# Designing an antibody Fv against small, acid-soluble spore protein H

Our target is small, acid-soluble spore protein H from Bacillales: MNTQRAKEIAESPRMIHVTYNGMPIFIQHVDEEQDMARIYPLDNPEHEQEVPVRQLKEENKEHF

Our starting template is this Fv, numbered sequentially along each chain: VH: QVQLVQSGAEVKKPGASVKVSCKASGYTFTDFVIHWVRQAPGQGLEWMGYIIPLLGFTKYNEKFKGKATMTSDTSASTAYMELSSLRSDDTAVYYCARSRKLRTGLNYWGQGTTVTVSS VL: DIVMTQSPSTLSASVGDRVTITCKASQSVSDELAWYQQKPGKAPKLLISDASSLASGVPSRFSGSGSGTEFTLTISSLQPDDFATYFCQQLRKYPFTFGQGTKLEIK

A model of the two together, with the target as the first chain:
């Protein structure tokens, strides 16, 4: 995923299915300067991590 | 205008089940999280869990696992919560409520559904 | 479970007063804390999200502050419409627990 799309998802009123290494996550914040995202998993929302935006995958709603 | 309209009050005997509906309007149903919250008479609020309709993903408060089952029907823009094996201490008002994401407040609430369990 | 403890349990105040309600978490919830107002026979109404962000349509006399384990809801000049029960809720760690409530009564 590119950084502009990740920021659009993070700021969108729409819910968009995103994964990190196959794990469903929410994007909390996108750092456009560093191409990094703060994310948290659905299973453990207290577990926040920073990952490269390029490692995030936008899933099609037909996959769920 | 965002609305969550719940099904009407229910009176049940112990051991029965009940299915509460929560019909959403004024927004795209699959864009948000639907939570369920209960309030026993004269008591505070208790979070029961949520469903993410887009994903079919559910999370339950462990206290209500086996008691509550949360589902949704995307084509009807409706969330459901079924309570099984009802006991008198299940008597409460049950609310559905919407949040944008998981770690944000519940910004729209249904009117509540009173479930009364009496022998 | 994260225990949310509100104080006071009941608060008596007059119109025009400044009112402060506190909420303490048994462990850090960062800023994932919401405040709700509930009137008798009605659903709760969101006042504050993310500890300090005022919800849409909520009067500016309401404000929230705090992070970590201690949070406050402040009403700067109490109005007749503000007599209600107030709840905090943490949204950091499952289950998303509420405080026991603070009843704000007219003096």
């Amino acid at each position: 995923m590119n950084t502009q799309r990740a920021k659009e998802i993070a700021e969108s009123p729409r819910m968009i299915h995103v994964t990190y290494n196959g794990m469903p996550i929410f994007i909390q914040h996108v750092d456009e300067e560093q191409d990094m995202a703060r994310i948290y998993p659905l299973d453990n929302p207290e577990h926040e991590q920073e990952v490269p935006v390029r490692q995030l995958k936008e899933e099609n709603k037909e996959h769920f | 205008q965002v609305q969550l309209v719940q099904s009407g009050a229910e009176v049940k005997k112990p051991g029965a089940s009940v299915k509460v509906s929560c019909k959403a309007s004024g927004y795209t149903f699959t864009d948000f999280v639907i939570h369920w919250v209960r309030q026993a008479p004269g008591q505070g609020l208790e979070w029961m869990g949520y469903i993410i309709p887009l994903l079919g993903f559910t999370k339950y408060n462990e206290k209500f696992k086996g008691k509550a089952t949360m589902t949704s029907d995307t084509s009807a823009s409706t969330a459901y919560m079924e309570l099984s094996s009802l006991r008198s201490d299940d008597t409460a008002v049950y609310y559905c409520a919407r949040s944008r994401k998981l770690r944000t407040g519940l910004n729209y609430w249904g009117q509540g559904t009173t479930v009364t369990v009496s022998s | 479970d994260i225990v949310m403890t509100q104080s006071p349990s009941t608060l008596s105040a007059s119109v025009g007063d400044r009112v402060t309600i506190t909420c303490k978490a048994s462990q850090s919830v960062s800023d994932e804390l919401a405040w709700y107002q509930q009137k008798p026979g009605k659903a709760p109404k969101l006042l504050i999200s993310d500890a300090s962000s005022l919800a849409s349509g909520v009067p500016s006399r309401f404000s929230g502050s705090g992070s970590g384990t201690e949070f406050t809801l402040t009403i700067s000049s109490l109005q007749p419409d503000d007599f209600a029960t107030y709840f905090c809720q943490q949204l950091r760690k499952y289950p998303f627990t509420f405080g026991q409530g603070t009843k704000l009564e007219i003096k």

Every structure and binding outcome here is a computed prediction, and none has been measured.

## Heavy-chain L54I and R103S, light-chain K93S

Heavy-chain Leu54 rests on target Met15 and Lys61, and light-chain Lys93 on target Glu46. Heavy-chain Arg103 contacts target Gln28, Tyr40 and Pro45 and forms a salt bridge with Glu48. We replace all three, and the prediction is much weaker binding, so the template stays. The mutant cannot be placed reliably on the target, and we cannot single out one substitution.

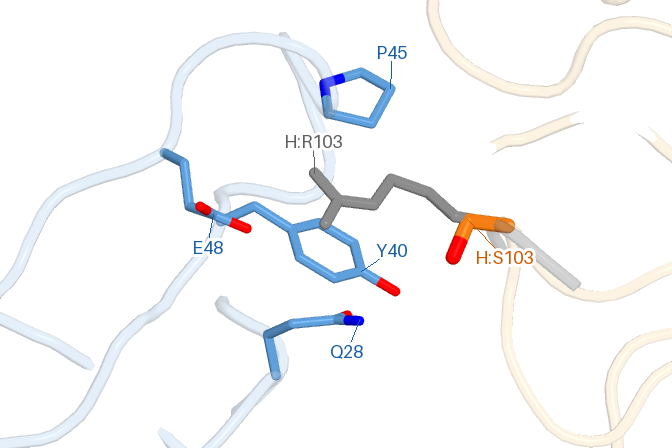
Heavy-chain R103S laid onto the template's pose, with the old side chain gray, the new one orange, and target Gln28, Tyr40, Pro45 and Glu48 blue. Dashes in these pictures mark polar contacts in a single prediction; the description keeps to bonds found in a majority of the models.

## Heavy-chain L55Y and K101N, light-chain Y94L

Heavy-chain Leu55 touches target His17. Heavy-chain Lys101 hydrogen-bonds to the target backbone at Ala10 and Ile27, and light-chain Tyr94 does so at Leu42 while touching Pro45. This mutant may well bind more avidly, the model says, and becomes our template.

Tyr55 hydrogen-bonds to target His17 and spreads over Pro24, Leu42 and Phe64. Asn101 meets target Phe26, and Leu94 meets target Pro45 and Glu46. Broader packing may help, but the credit belongs to the three together.

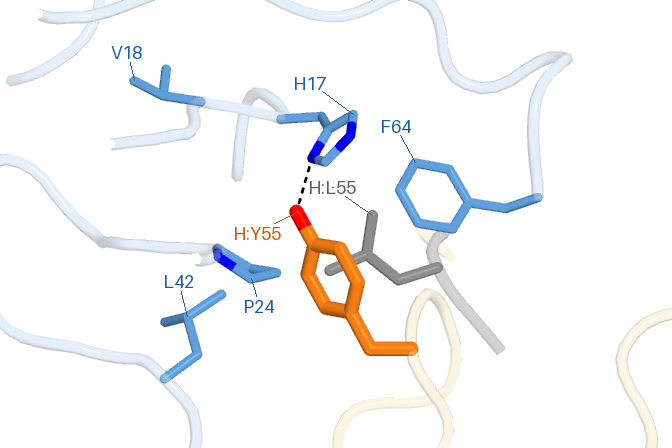
Heavy-chain L55Y with target His17, Pro24, Leu42 and Phe64.

## Heavy-chain R103P

Arg103, in CDR-H3, lies against target Gln28 and Tyr40, bonds to the Pro45 backbone and pairs with Glu48. For proline, the computed verdict is greatly weakened binding, and we keep arginine. No dependable pose emerges. Proline lacks arginine's reach and charge, and may also distort the loop.

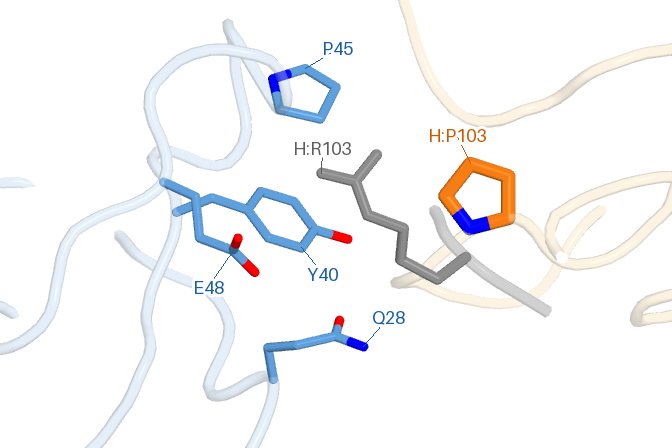
Heavy-chain R103P with target Gln28, Tyr40, Pro45 and Glu48.

## Heavy-chain Y55N

Tyr55, in CDR-H2, covers target His17, Pro24, Leu42 and Phe64. We look at asparagine, and predicted binding falls sharply, so tyrosine stays. Asn55 only grazes target Pro24 and Leu42. A short polar side chain probably suits this largely hydrophobic patch poorly.

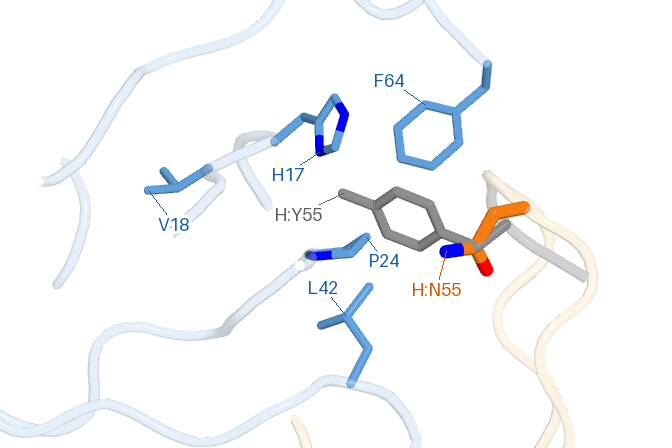
Heavy-chain Y55N with target His17, Pro24, Leu42 and Phe64.

## Heavy-chain T30V, Y50R and R103E

Thr30 brushes target Met15 and Lys61, Tyr50 bonds to the target's Leu42 backbone, and Arg103 pairs with target Glu48. With these substitutions, the Fv is expected to bind far less avidly, and we keep none.

Val30 remains marginal and Arg50 preserves the backbone bond. Glu103 hydrogen-bonds to target Gln28 and Tyr40, but the salt bridge is gone. Placing an acid near target Glu48 is a plausible cost, though this mutant does not isolate it.

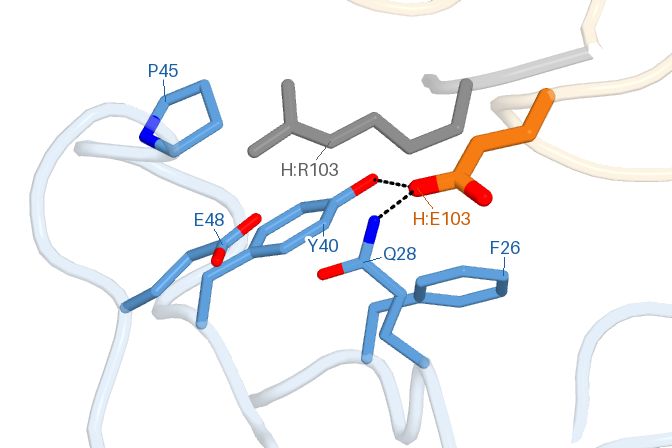
Heavy-chain R103E with target Phe26, Gln28, Tyr40 and Glu48.

## Light-chain L94V

Leu94, in CDR-L3, sits against target Pro45 and Glu46. For valine, the computed call is essentially unchanged binding, and the template stands. Val94 gives up the packing but retains a backbone hydrogen bond to target Glu46, suggesting that leucine's extra reach adds little.

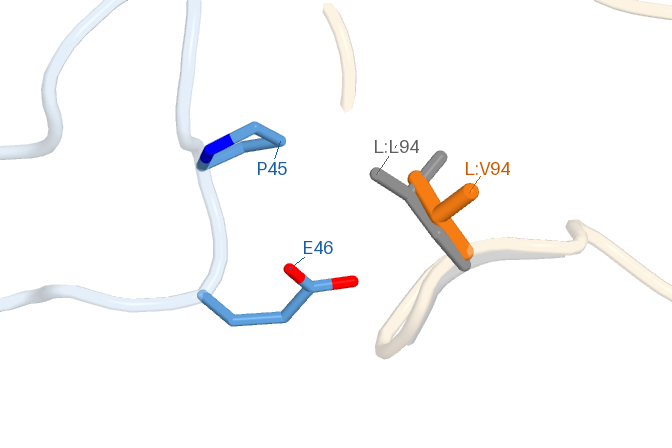
Light-chain L94V with target Pro45 and Glu46.

## Heavy-chain F32T, L54T and F57Y

Phe32 touches target Pro13 and Arg14; Leu54 touches target His17, Lys61 and Phe64; and Phe57 touches target Pro24, Leu42 and Asp43. We examine the triple mutant, and the prediction is much reduced binding, so we set it aside. Tyr57 keeps the same partners, but Thr32 only skims target Met15 and Thr54 retains just target His17. Lost hydrophobic coverage is a likely explanation.

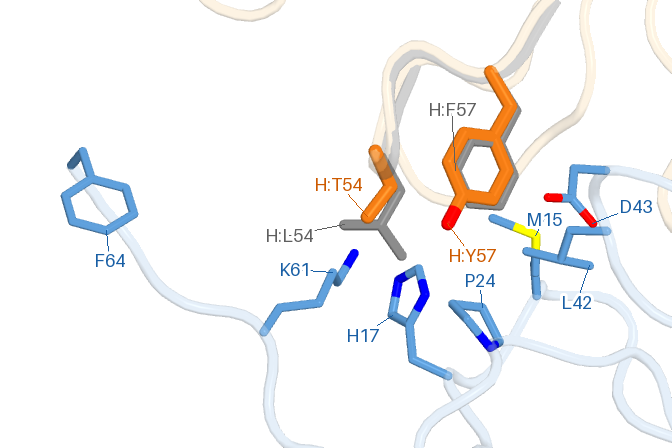
Heavy-chain F57Y and L54T with target His17, Pro24, Leu42, Asp43, Lys61 and Phe64.

## Light-chain E32Y

Glu32, in CDR-L1, hydrogen-bonds to target Gln28 and lies near target Glu48. With tyrosine, the modelled Fv may well bind more tightly, and this becomes the template. The ring leans on both target residues and hydrogen-bonds to Glu48. We have probably exchanged repulsion between two acids for a favorable contact.

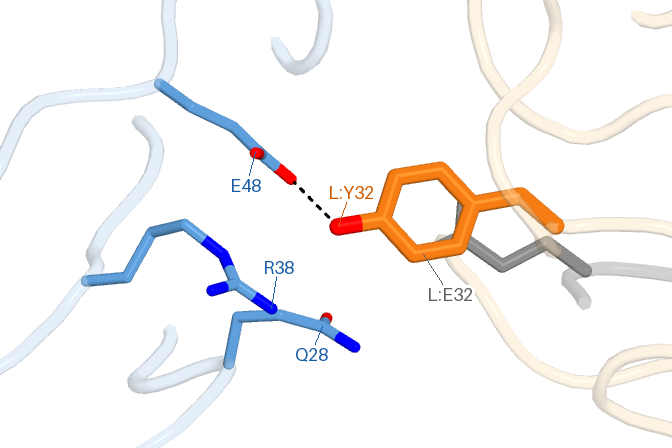
Light-chain E32Y with target Gln28, Arg38 and Glu48.

## Light-chain L91Y

Leu91 makes no lasting contact with the target. For tyrosine, the predicted verdict is far weaker binding, so leucine stays. Tyr91 finds no partner either, while light-chain Tyr32 shifts its contacts and light-chain Arg92 loses its bond to the target's Glu46 backbone. The larger ring may disturb its neighbors.

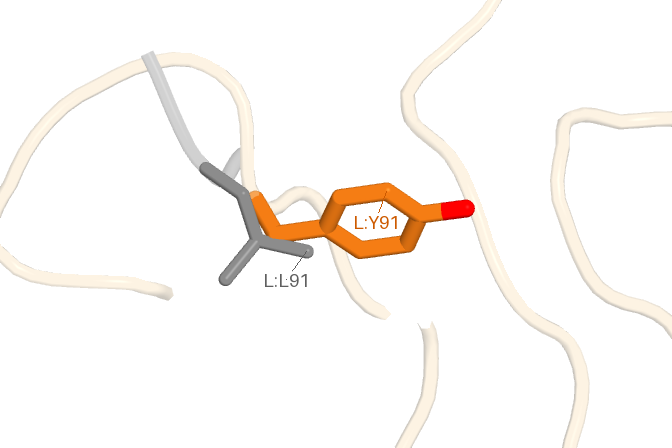
Light-chain L91Y, with no target residue near enough to draw.

## Heavy-chain Y55L

We return to Tyr55, spanning target His17, Pro24, Leu42 and Phe64, and restore leucine. The prediction is about the same binding, and we retain tyrosine. Leu55 touches only target His17, so the ring's extra contacts seem dispensable here. That cautions us against crediting tyrosine alone for the earlier gain.

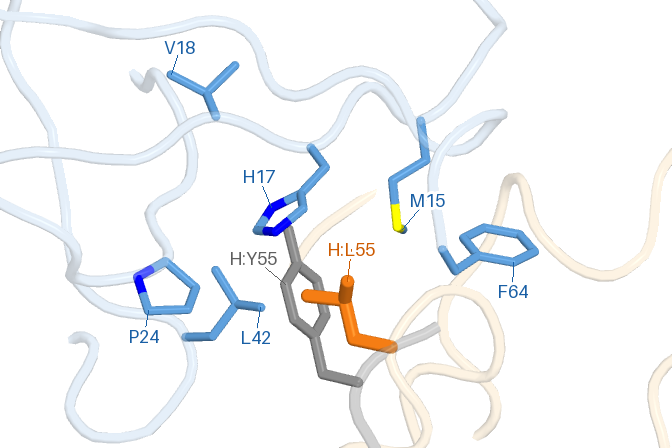
Heavy-chain Y55L with target His17, Pro24, Leu42 and Phe64.

## Heavy-chain T28Y

Thr28, in CDR-H1, just reaches target Lys61. With tyrosine, the Fv is expected to bind less avidly, so threonine remains. Tyr28 has no stable partner, and packing is lost between heavy-chain Phe32 and target Arg14, and between heavy-chain Arg100 and target Ser12. The cost appears indirect.

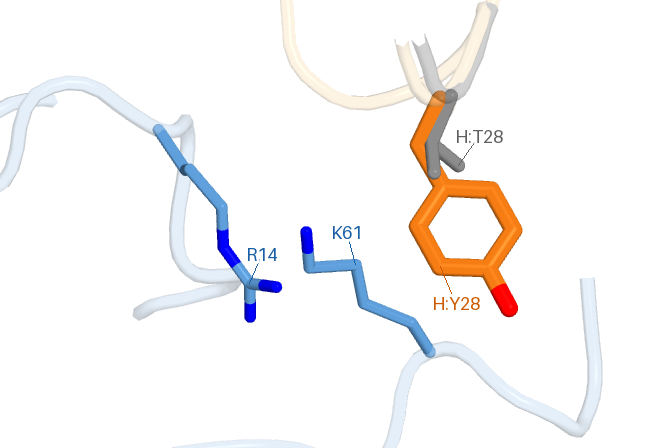
Heavy-chain T28Y with target Arg14 and Lys61.

## Light-chain L94W

Leu94 rests on target Pro45. For tryptophan, computed binding is far below the template's, and we keep leucine. Trp94 merely brushes target Glu46, and several heavy-chain contacts disappear. Since valine is tolerated, excess bulk is the likely problem.

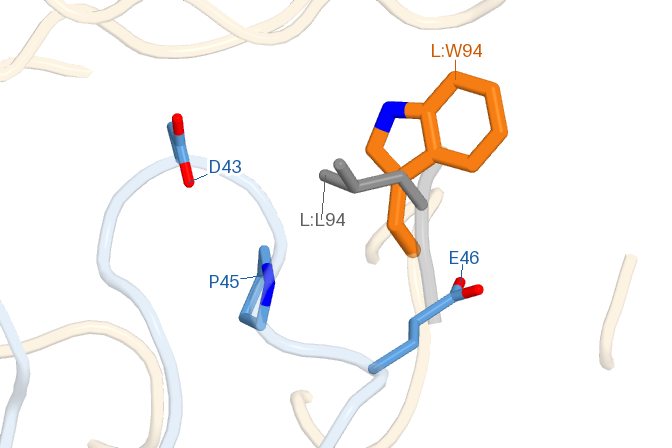
Light-chain L94W with target Asp43, Pro45 and Glu46.

## Light-chain F96G

Phe96 also presses against target Pro45. We try glycine, and predicted binding drops, so the ring stays. Gly96 loses that contact, and heavy-chain Arg103 stops packing against the same proline. The ring probably helps hold this shared site together.

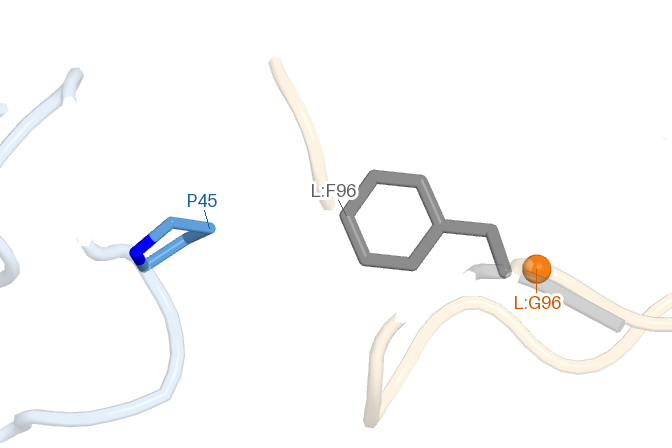
Light-chain F96G with target Pro45.

## Light-chain K93R

Lys93 lies along target Glu46. With arginine, the model suggests the Fv binds much as before, and the template holds. Arg93 adds a salt bridge to that glutamate, perhaps worth little because water competes for both charges.

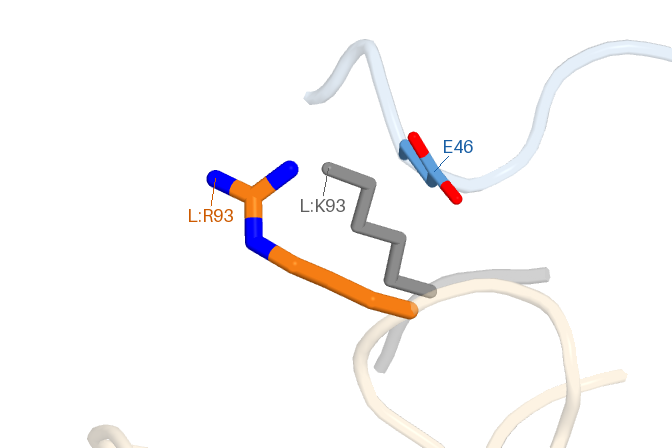
Light-chain K93R with target Glu46.

## Heavy-chain G56D

Gly56, in CDR-H2, has no persistent target contact. For aspartate, the computed call is improved binding, and we adopt it into the template. Asp56 has no such contact either. Elsewhere, heavy-chain Arg103 regains a hydrogen bond to target Gln28 while other contacts lapse, so the contacts do not clearly explain the gain.

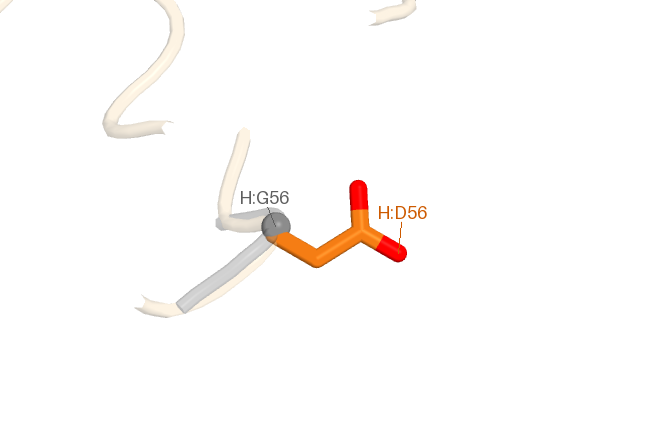
Heavy-chain G56D, with no target residue near enough to draw.

## Heavy-chain V33I, K59R and R103Q

Val33 skims target Met15 and Phe26, Lys59 skims target Asp43, and Arg103 engages target Gln28, Tyr40, Pro45 and Glu48. We change all three, and predicted binding hardly moves, so the template stays.

Gln103 loses the salt bridge but still contacts target Gln28, Tyr40 and Pro45. Ile33 settles on target Phe26, Arg59 bonds to the target's Asp43 backbone, and light-chain Arg92 pairs with target Glu48. These gains may offset the loss.

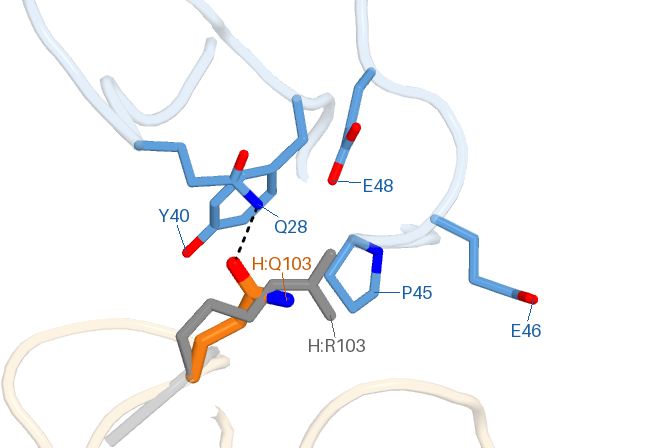
Heavy-chain R103Q with target Gln28, Tyr40, Pro45 and Glu48.

## Heavy-chain Y55I, light-chain L94F and F96Q

Heavy-chain Tyr55 covers the patch around target His17, while light-chain Leu94 and Phe96 share target Pro45. This mutant is expected to bind much less avidly, and we leave it behind. Ile55 keeps only target His17, Phe94 meets target Asp43 and Pro45, and Gln96 loses contact. Removing the ring at 96 may contribute, as the glycine mutant suggests.

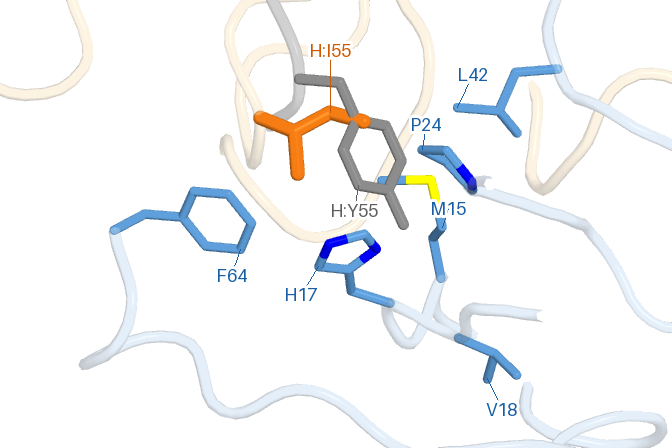
Heavy-chain Y55I with target Met15, His17, Pro24, Leu42 and Phe64.

## Heavy-chain R100K

Arg100 hydrogen-bonds to the target backbone at Ala10 and Ser12 and lies against Pro13. For lysine, the predicted verdict is roughly unchanged binding, and arginine stays. Lys100 keeps the bond to target Ser12 and the contact with Pro13, so either long, basic side chain seems adequate.

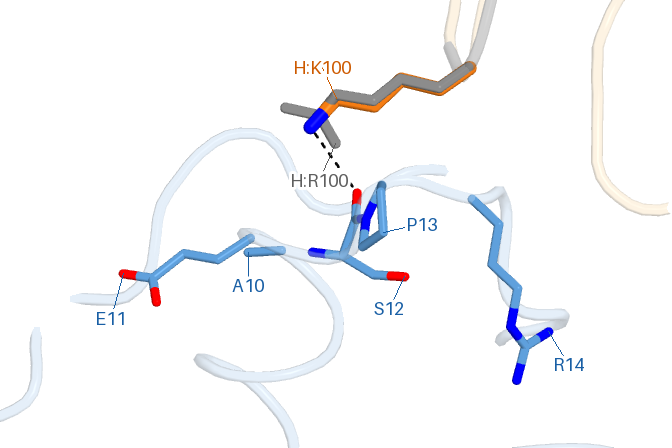
Heavy-chain R100K with target Ala10, Ser12 and Pro13.

## What this target wants from a binder

Our best design carries heavy-chain L55Y, G56D and K101N with light-chain E32Y and Y94L. Its interface is confidently modelled, and its predicted binding is far better than at the start.

Here is its sequence: VH: QVQLVQSGAEVKKPGASVKVSCKASGYTFTDFVIHWVRQAPGQGLEWMGYIIPLYDFTKYNEKFKGKATMTSDTSASTAYMELSSLRSDDTAVYYCARSRNLRTGLNYWGQGTTVTVSS VL: DIVMTQSPSTLSASVGDRVTITCKASQSVSDYLAWYQQKPGKAPKLLISDASSLASGVPSRFSGSGSGTEFTLTISSLQPDDFATYFCQQLRKLPFTFGQGTKLEIK

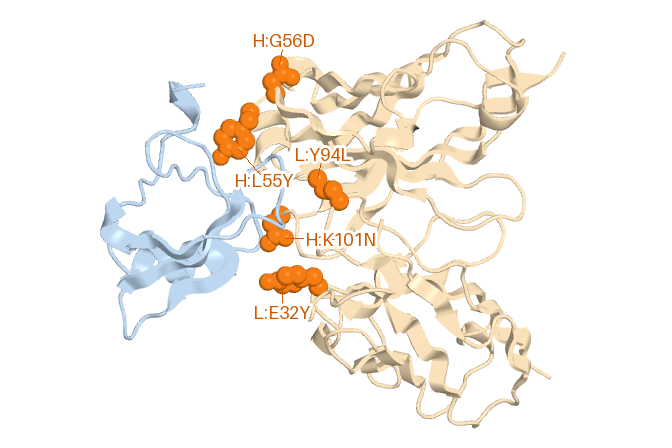
The final complex, with the target pale blue, the binder pale orange and the substituted side chains as orange spheres.

The predictions favor hydrophobic coverage of target Met15, His17, Phe26 and Leu42, supplied by heavy-chain Ile52, Leu54, Phe57, Leu102 and either tyrosine or leucine at 55. Around target Pro45, they favor a ring at light-chain 96 and a modest aliphatic side chain at light-chain 94.

Near target Gln28 and Glu48, they favor hydrogen-bond donors: tyrosine at light-chain 32 and arginine at heavy-chain 103, where glutamine is tolerated alongside other substitutions. Heavy-chain 100 takes arginine or lysine, and heavy-chain 56 prefers aspartate to glycine for unclear reasons.

They argue against acids facing target Glu48, proline at heavy-chain 103, and short polar residues on the hydrophobic patch. They also disfavor tryptophan at light-chain 94 and tyrosine at light-chain 91 or heavy-chain 28, where added bulk seems to cost contacts elsewhere.